# Mutations in a minibinder against a Planosporangium anti-sigma factor antagonist

The target, an anti-sigma factor antagonist from Planosporangium, is represented by a sequence that may be one domain of the protein: MKLAYVVDRSNGETTIVLAGEVDETTNDQLRHVLFDAVSERPKRLTVDLRGLIFLDSGGIGTLVAVRRAAIERRCRFRVTRPQGQVLRVLTVAGVLTALTAADSAREAGGGIGAASGI

The starting design is a 94-residue minibinder: SEIEEIIEELSEKIEEALEKVEGLPEEQRENMKGLFRFFKQLIKDPAKKYPGSPDAYKKAVKTAVKNIKKIAKEEGVDSDEIYDILDEMLDILD

Predicted complex (target, then binder):
């Protein structure tokens, strides 16, 4: 299956809108796109999952790793609009709250916990 | 190892659950089948496991089982067998 994405860069913020499927054959593409975005050090990186219809455990691992990299760079990171199967697997993996929280960066406030469950 | 034994026991329970899922109404069946297949992949992924800590592994997987149970209830799954299997998984993780 295929993964498609659109990157929108505006005012120092990056939004990546995903569509399709993240699986064994597309996870390398997802990793490349998201880590490139973090390396640009935007003020905020948003990954919009509205069009994503499938996510496997490898893809969840990529999202978690990207969040960690963003936090290290003081980049605000947020996943938005998981639906259907994607929402269910993020819930089961125990990472939904951490990935969808608006204030994941720790710089000024000391966020509370890291993601749990994995 | 202890983690490998847990994975084997959970895998057997997952296969039992997948058999019982076939008896569910069509929409519930597809959703729950996908979820158990995802869970089977999740418990085996070494990149997601806590290094050298069976207790941390068990805690993380136990949370996953509890979340599966919550999702099943939200989907309206009416199968004593499936809930019994999920409870057996929780026992394995205790």
């Amino acid at each position: 299956m295929k993964l498609a994405y659109v990157v929108d860069r505006s005012n120092g913020e990056t939004t990546i809108v995903l569509a399709g499927e993240v699986d064994e054959t597309t996870n390398d593409q997802l990793r490349h796109v998201l880590f490139d975005a973090v390396s640009e050090r935007p003020k905020r990186l948003t990954v919009d999952l509205r069009g994503l219809i499938f996510l496997d455990s490898g893809g969840i691992g990529t999202l978690v790793a990207v969040r960690r990299a963003a936090i290290e760079r003081r980049c605000r990171f947020r996943v938005t609009r998981p639906q259907g199967q994607v929402l269910r697997v993020l819930t089961v993996a125990g990472v939904l709250t951490a990935l969808t929280a608006a204030d994941s960066a720790r710089e000024a406030g000391g966020g509370i916990g890291a993601a749990s469950g994995i | 190892s202890e983690i490998e034994e847990i994975i084997e026991e959970l895998s057997e329970k997952i296969e039992e659950a997948l058999e019982k899922v076939e008896g569910l109404p069509e929409e519930q069946r597809e959703n729950m089948k996908g979820l158990f297949r995802f869970f089977k992949q999740l418990i085996k992924d070494p990149a997601k496991k806590y290094p050298g800590s069976p207790d941390a592994y068990k805690k993380a997987v136990k949370t996953a089982v509890k979340n599966i149970k919550k999702i099943a209830k939200e989907e309206g799954v009416d199968s004593d067998e499936i809930y019994d299997i999920l409870d057996e998984m929780l026992d394995i993780l205790d």

The site centres on a helical stretch of the target containing Arg88, Val89, Thr91 and Val92, alongside Ser57 and Ile60. From the binder's second helix, Asn31 hydrogen-bonds to Arg88, Leu35 lies against Arg88 and Val92, Phe38 meets Ser57, Ile60, Val89 and Val92, and Gln41 touches Ser57. From its third helix, Ala64 and Ile68 contact Val92, Asn67 hydrogen-bonds to the Thr91 backbone, and Ile71 rests on Arg88 and Thr91.

All structures and binding effects described here are computed, not measured. Each candidate carries mutations in the binder and is compared with the working design, the best obtained up to that point.

## Tyrosine 50 to phenylalanine and alanine 60 to leucine

This pair is predicted to improve binding, and the candidate becomes the working design. In a binder loop, Tyr50 only grazes the target's Ile118, whereas Phe50 lies against Gly117. In the third helix, Ala60 has no persistent contact, while Leu60 just reaches the target's Ala93 and Ala115. Both mutations add nonpolar character, but the pose also shifts, and neither can be credited alone.

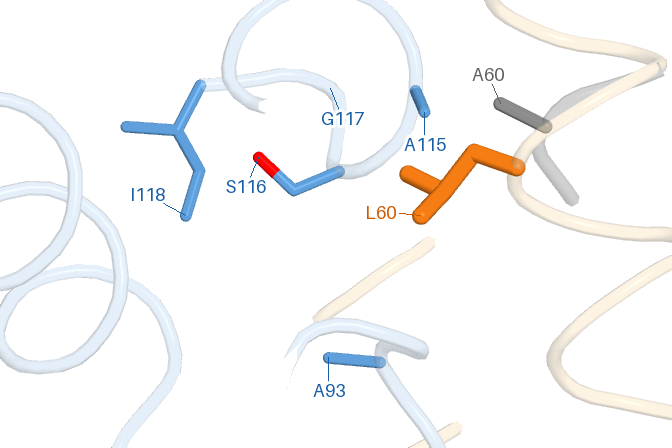
Alanine 60 to leucine near target Ala93 and Ala115 to Ile118, with the old side chain gray, the new one orange and target residues blue. Only one of the repeated predictions is pictured each time, with dashes for its possible hydrogen bonds; the discussion ignores those that don't recur across predictions.

## Phenylalanine 38 to tyrosine and leucine 60 to threonine

Predicted binding is greatly reduced. The model cannot place this binder reliably, so the new residues have no interpretable contacts. Tyrosine may bring a hydroxyl among the target's nonpolar Ile60, Val89 and Val92, with little to hydrogen-bond to, while threonine shortens the side chain near Ala93. Either could contribute, and neither is kept.

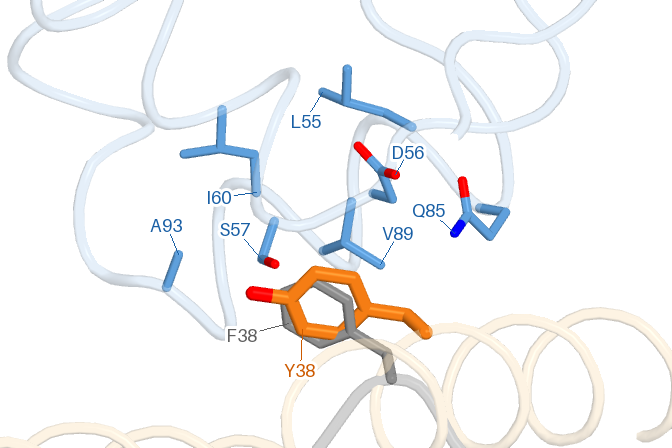
Phenylalanine 38 to tyrosine, with target Ser57, Ile60 and Val89.

## Leucine 35 to phenylalanine

This single mutation is predicted to impair binding severely and is discarded. Leu35 fits against the target's Arg88 and Val92, but with Phe35 the complex has no dependable arrangement. Both side chains are hydrophobic, which suggests that the larger, rigid ring is the wrong shape for the space.

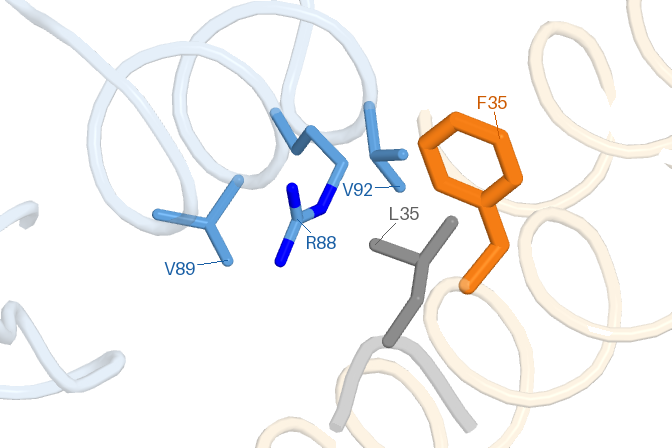
Leucine 35 to phenylalanine, with target Arg88, Val89 and Val92.

## Leucine 60 to histidine and asparagine 67 to isoleucine

The candidate is predicted to bind much worse and is set aside. Asn67 touches the target's Thr91 and Val92 and hydrogen-bonds to the Thr91 backbone, a bond that an isoleucine side chain cannot form. Histidine, meanwhile, puts a polar ring where Leu60 skims two target alanines. The pose becomes uncertain, and the two effects cannot be separated.

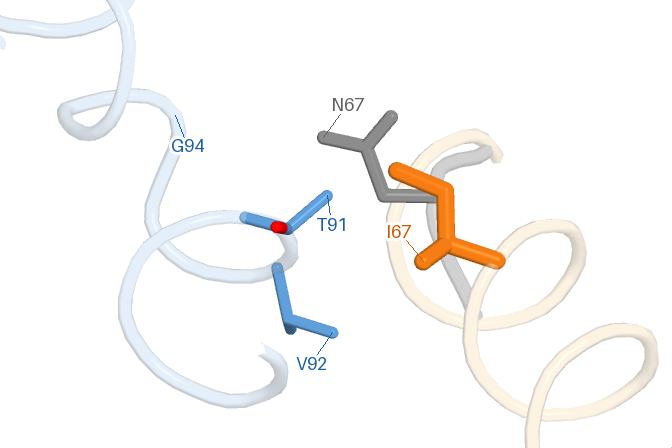
Asparagine 67 to isoleucine, with target Thr91, Val92 and Gly94.

## Phenylalanine 50 to histidine

Predicted binding is reduced, so Phe50 stays. The phenyl ring lies against the target's Gly117, whereas His50 finds no lasting partner. A smaller, more polar ring plausibly gains less from covering the exposed backbone of a glycine.

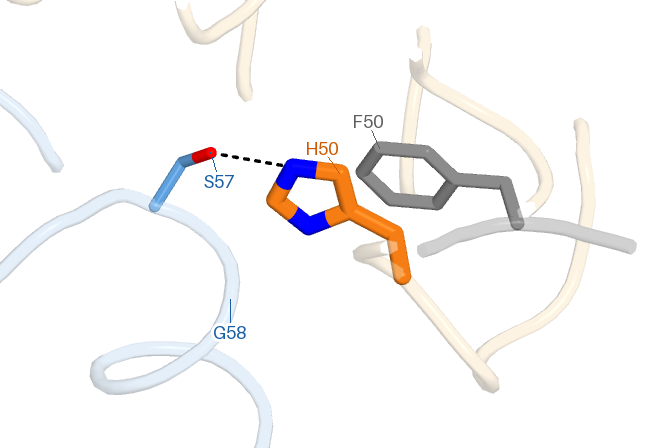
Phenylalanine 50 to histidine, with target Ser57 and Gly58 and the old binder superimposed on the new pose.

## Leucine 35 to glutamate

Glutamate is predicted to impair binding greatly and is not retained. The neighbouring target Arg88 might seem to offer a salt bridge, but no credible complex emerges. Leu35 also covers the target's Val92, and burying a carboxylate against that nonpolar surface would probably cost more than the charge pairing returns.

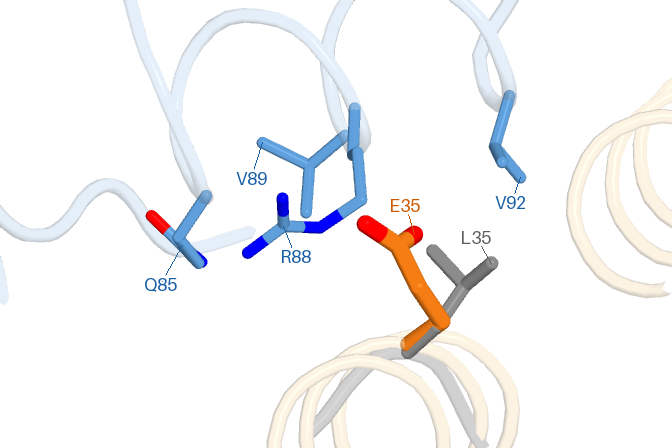
Leucine 35 to glutamate, superimposed on the earlier pose, with target Gln85, Arg88, Val89 and Val92.

## Phenylalanine 38 to tyrosine and asparagine 67 to methionine

This candidate is predicted to bind far worse and is dropped. The binder moves to a different surface of the target, where Tyr38 contacts Met1, Ala19 and Gly20 and hydrogen-bonds to the backbones of Gly20 and Gly51. Met67 meets the target's Val6, Asp8, Thr15 and Val17. These new contacts evidently do not make up for leaving the site around Val92, although either mutation could be behind the move.

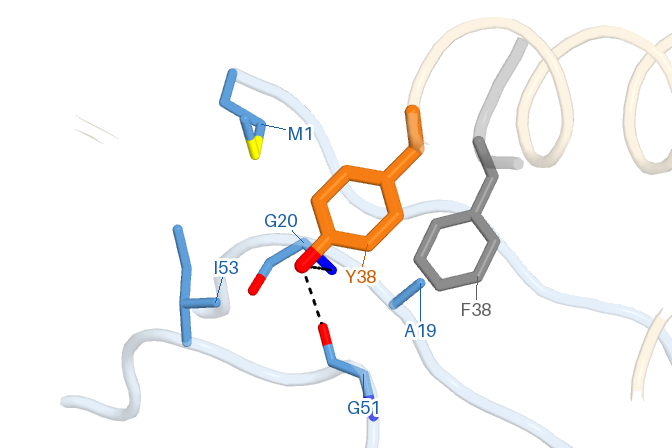
Phenylalanine 38 to tyrosine, with target Met1, Ala19, Gly20 and Gly51 and the old binder superimposed on the new pose.

## Phenylalanine 38 to asparagine

Predicted binding is sharply reduced, and Phe38 is retained. Its ring bridges the target's Ser57 and Ile60 on one side and Val89 and Val92 on the other. A short, polar asparagine is unlikely to fill that space, and the binder no longer docks convincingly. Because this mutation stands alone, it ties the loss directly to position 38.

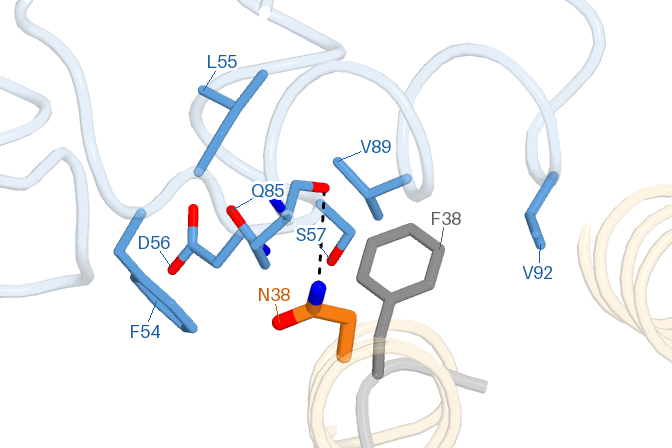
Phenylalanine 38 to asparagine, with target Leu55, Ser57, Val89 and Val92.

## Asparagine 67 to tyrosine and glutamate 75 to aspartate

Together these mutations are predicted to impair binding heavily, and both are discarded. Tyrosine replaces the compact amide bonded to the target's Thr91 backbone with a bulky ring. Aspartate shortens a third-helix side chain that only brushes the target's Arg88. Position 67 seems the likelier cause, given its closer contact, but the unresolved pose cannot confirm this.

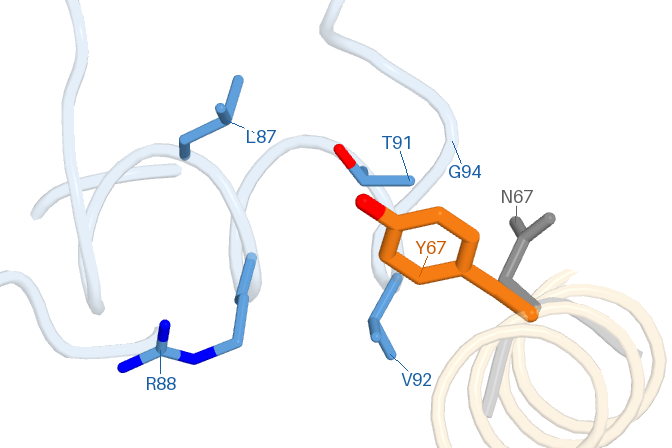
Asparagine 67 to tyrosine, superimposed on the earlier pose, with target Arg88, Thr91 and Val92.

## Lysine 59 to glycine and alanine 64 to lysine

The pair is predicted to bind much worse, with no trustworthy pose, and is not adopted. Ala64 sits against the target's Val92, where a long, charged lysine may not fit. Lys59 makes no regular target contact, but glycine could destabilise the third helix, so the loss need not arise from crowding alone.

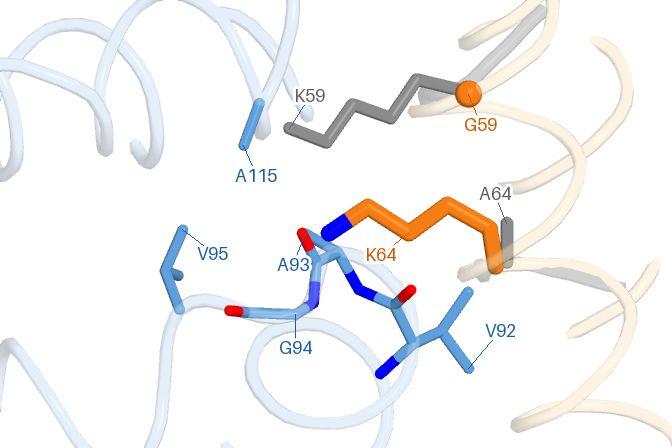
Alanine 64 to lysine and lysine 59 to glycine, superimposed on the earlier pose, with target Val92 to Val95 and Ala115.

## Alanine 64 to histidine and asparagine 67 to threonine

Predicted binding is again greatly reduced, and the working design stands. Histidine introduces a ring where a methyl group meets the target's Val92. Threonine can form hydrogen bonds, but may be too short to reach the Thr91 backbone as Asn67 does. The binder's placement is too doubtful to distinguish these explanations.

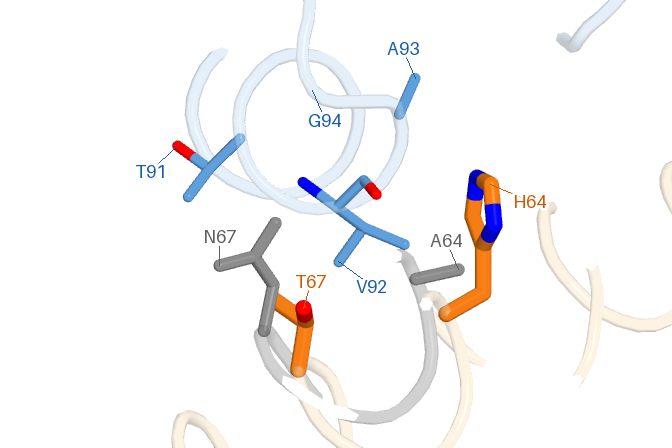
Alanine 64 to histidine and asparagine 67 to threonine, with target Thr91 to Gly94.

## Leucine 35 to tyrosine

Tyrosine is predicted to impair binding severely, so leucine remains. The contacts with the target's Arg88 and Val92 give way to an ill-defined complex. With phenylalanine and glutamate also disfavoured, position 35 appears to need both nonpolar chemistry and a modest, aliphatic shape.

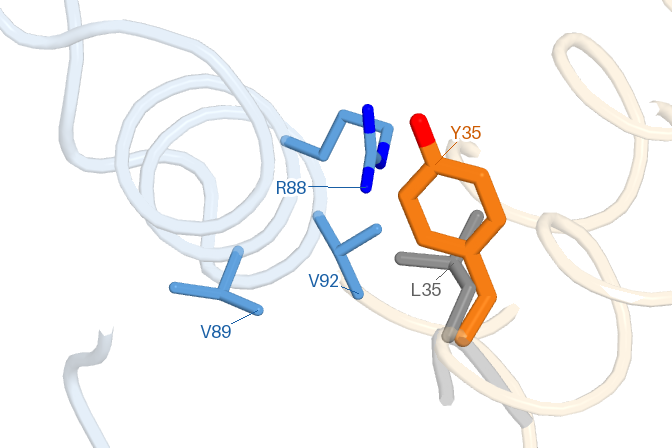
Leucine 35 to tyrosine, with target Arg88, Val89 and Val92.

## Isoleucine 68 to leucine

This mutation is predicted to improve binding and is carried forward. Both residues contact the target's Val92 from the third helix, but the binder's Leu35 now also reaches Val89. Moving the side-chain branch one carbon outward preserves size and hydrophobicity, and may let the two binder helices settle more closely around the target's valines.

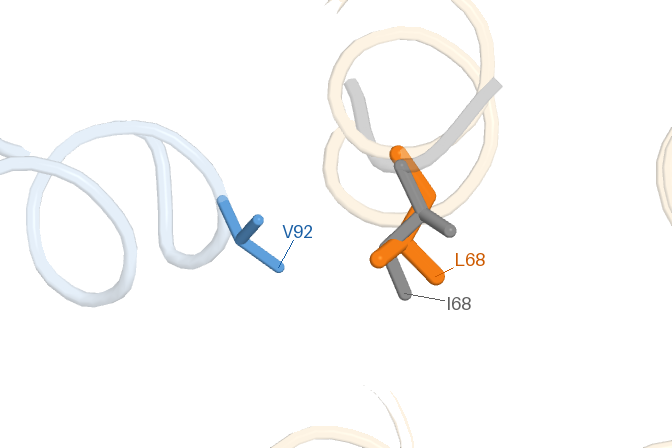
Isoleucine 68 to leucine, with target Val92.

## Serine 11 to asparagine and leucine 42 to tyrosine

Predicted binding is improved, and both mutations enter the working design. Leu42, in the second helix, has only a glancing contact with the target's Ser57, whereas Tyr42 rests on Ala93. The binder's Asn67 also gains a hydrogen bond to the Val92 backbone. Position 11, in the first helix, has no sustained target contact before or after. The longer aromatic side chain is therefore the more plausible contributor, though it is not tested alone.

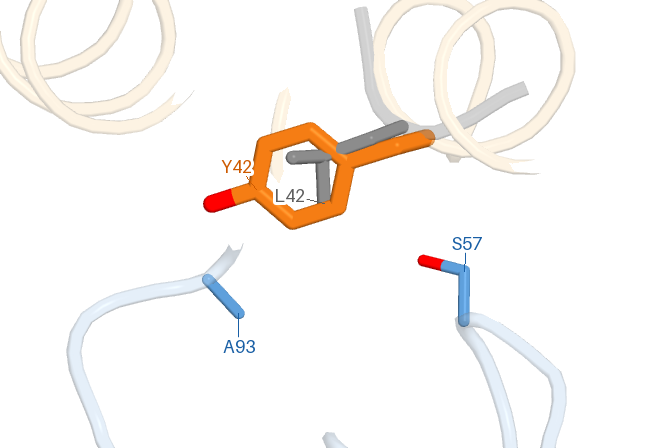
Leucine 42 to tyrosine, with target Ser57 and Ala93.

## Tyrosine 42 to arginine

The candidate is predicted to bind far worse, and Tyr42 is kept. The ring's contact with the target's Ala93 is lost along with any well-defined pose. Since both leucine and tyrosine are accommodated here, the likely difficulty is arginine's charge beside a small nonpolar residue.

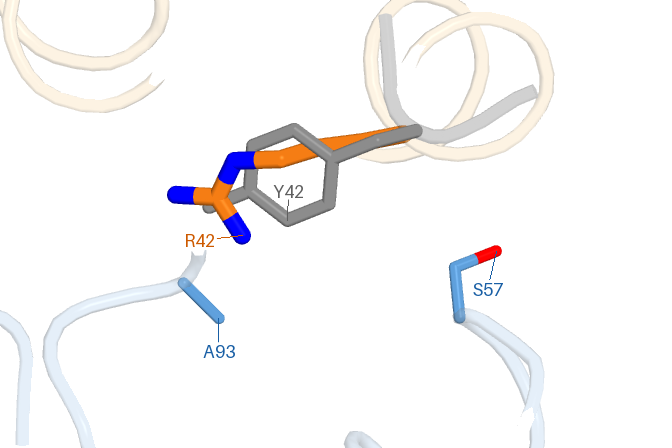
Tyrosine 42 to arginine, with target Ser57 and Ala93.

## Proline 46 to isoleucine and tyrosine 57 to phenylalanine

Predicted binding is essentially unchanged, and the pair is not adopted. Unlike proline, Ile46 reaches from its loop to the target's Ile118, while binder position 57 remains without a steady partner. Ile71 gains contact with the target's Arg88, but Leu35 loses Val89 and Val92, and Leu68 loses Val92. Gains at the edge may offset losses at the centre.

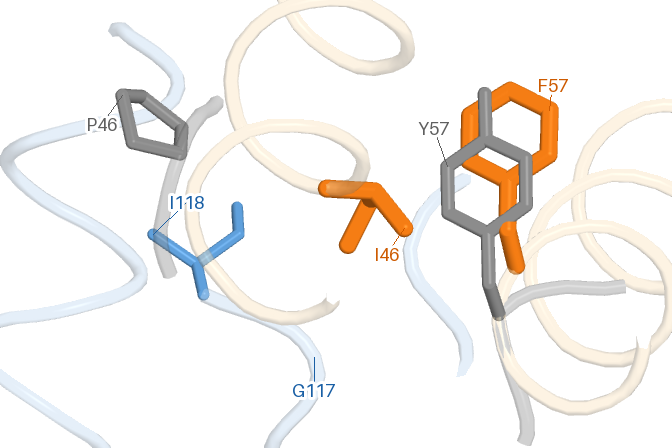
Proline 46 to isoleucine and tyrosine 57 to phenylalanine, with target Gly117 and Ile118 and the old binder superimposed on the new pose.

## Alanine 56 to leucine and isoleucine 71 to valine

This candidate is predicted to bind about as well as the working design, which is retained. Position 56, in the third helix, does not engage the target consistently with either residue. Ile71 contacts the target's Thr91, while the shorter Val71 contacts Arg88 instead, suggesting some latitude at this edge of the interface.

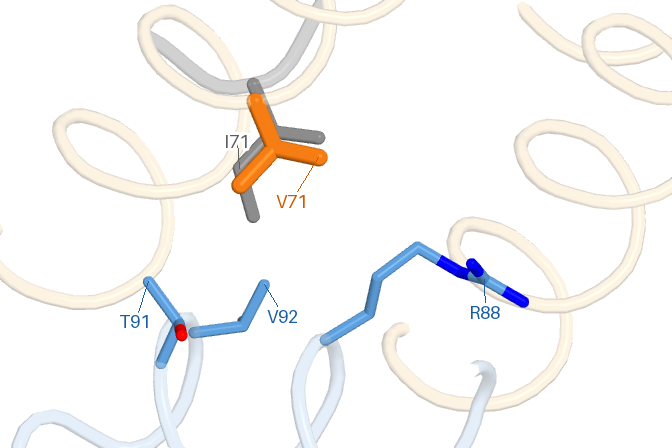
Isoleucine 71 to valine, with target Arg88, Thr91 and Val92.

## The resulting design

The best design overall has this sequence: SEIEEIIEELNEKIEEALEKVEGLPEEQRENMKGLFRFFKQYIKDPAKKFPGSPDAYKKLVKTAVKNLKKIAKEEGVDSDEIYDILDEMLDILD

It combines serine 11 to asparagine, leucine 42 to tyrosine, tyrosine 50 to phenylalanine, alanine 60 to leucine and isoleucine 68 to leucine. It is predicted to bind far better than the starting design, with a confidently modelled interface. Polar contacts border the nonpolar centre: the binder's Gln41 hydrogen-bonds to the target's Asp56, and its Asp45 and Lys48 to Ser57. Phe50 and Leu60 are not among the final steady contacts, so their contribution remains unexplained.

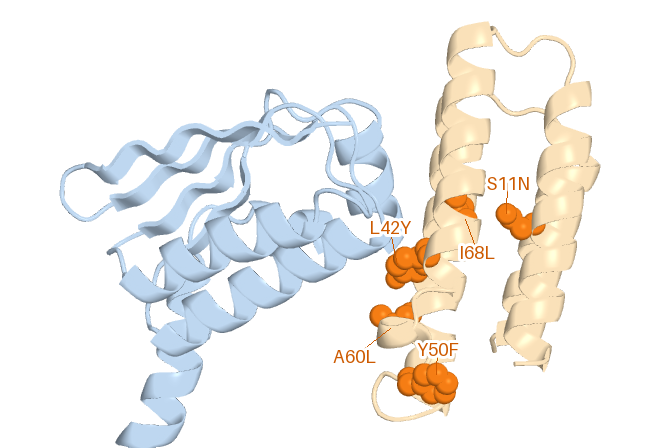
The final complex, with the target pale blue, the binder pale orange and side chains that differ from the start as orange spheres.

## What the target wants from a binder

The predictions favor a closely fitted nonpolar surface around the target's Val92 and Val89. On the binder, this means a medium aliphatic leucine at 35, a phenyl ring at 38 that also reaches the target's Ile60, and leucine over isoleucine at 68. Further out, they favor an uncharged side chain such as tyrosine at 42, against the target's Ala93, and phenylalanine over histidine at 50. Position 71 appears to accept either isoleucine or valine.

The favored designs also keep a small alanine at 64 and asparagines at 31 and 67, which hydrogen-bond respectively to the target's Arg88 and to the backbone of Thr91 and Val92. The case for 64 and 67 rests on paired mutations, and position 31 is never varied. The clearest predicted penalties come from rings or negative charge at 35, a small polar residue at 38 and arginine at 42. Tyrosine at 38 and bulky residues at 64 also seem best avoided, although neither is tested alone.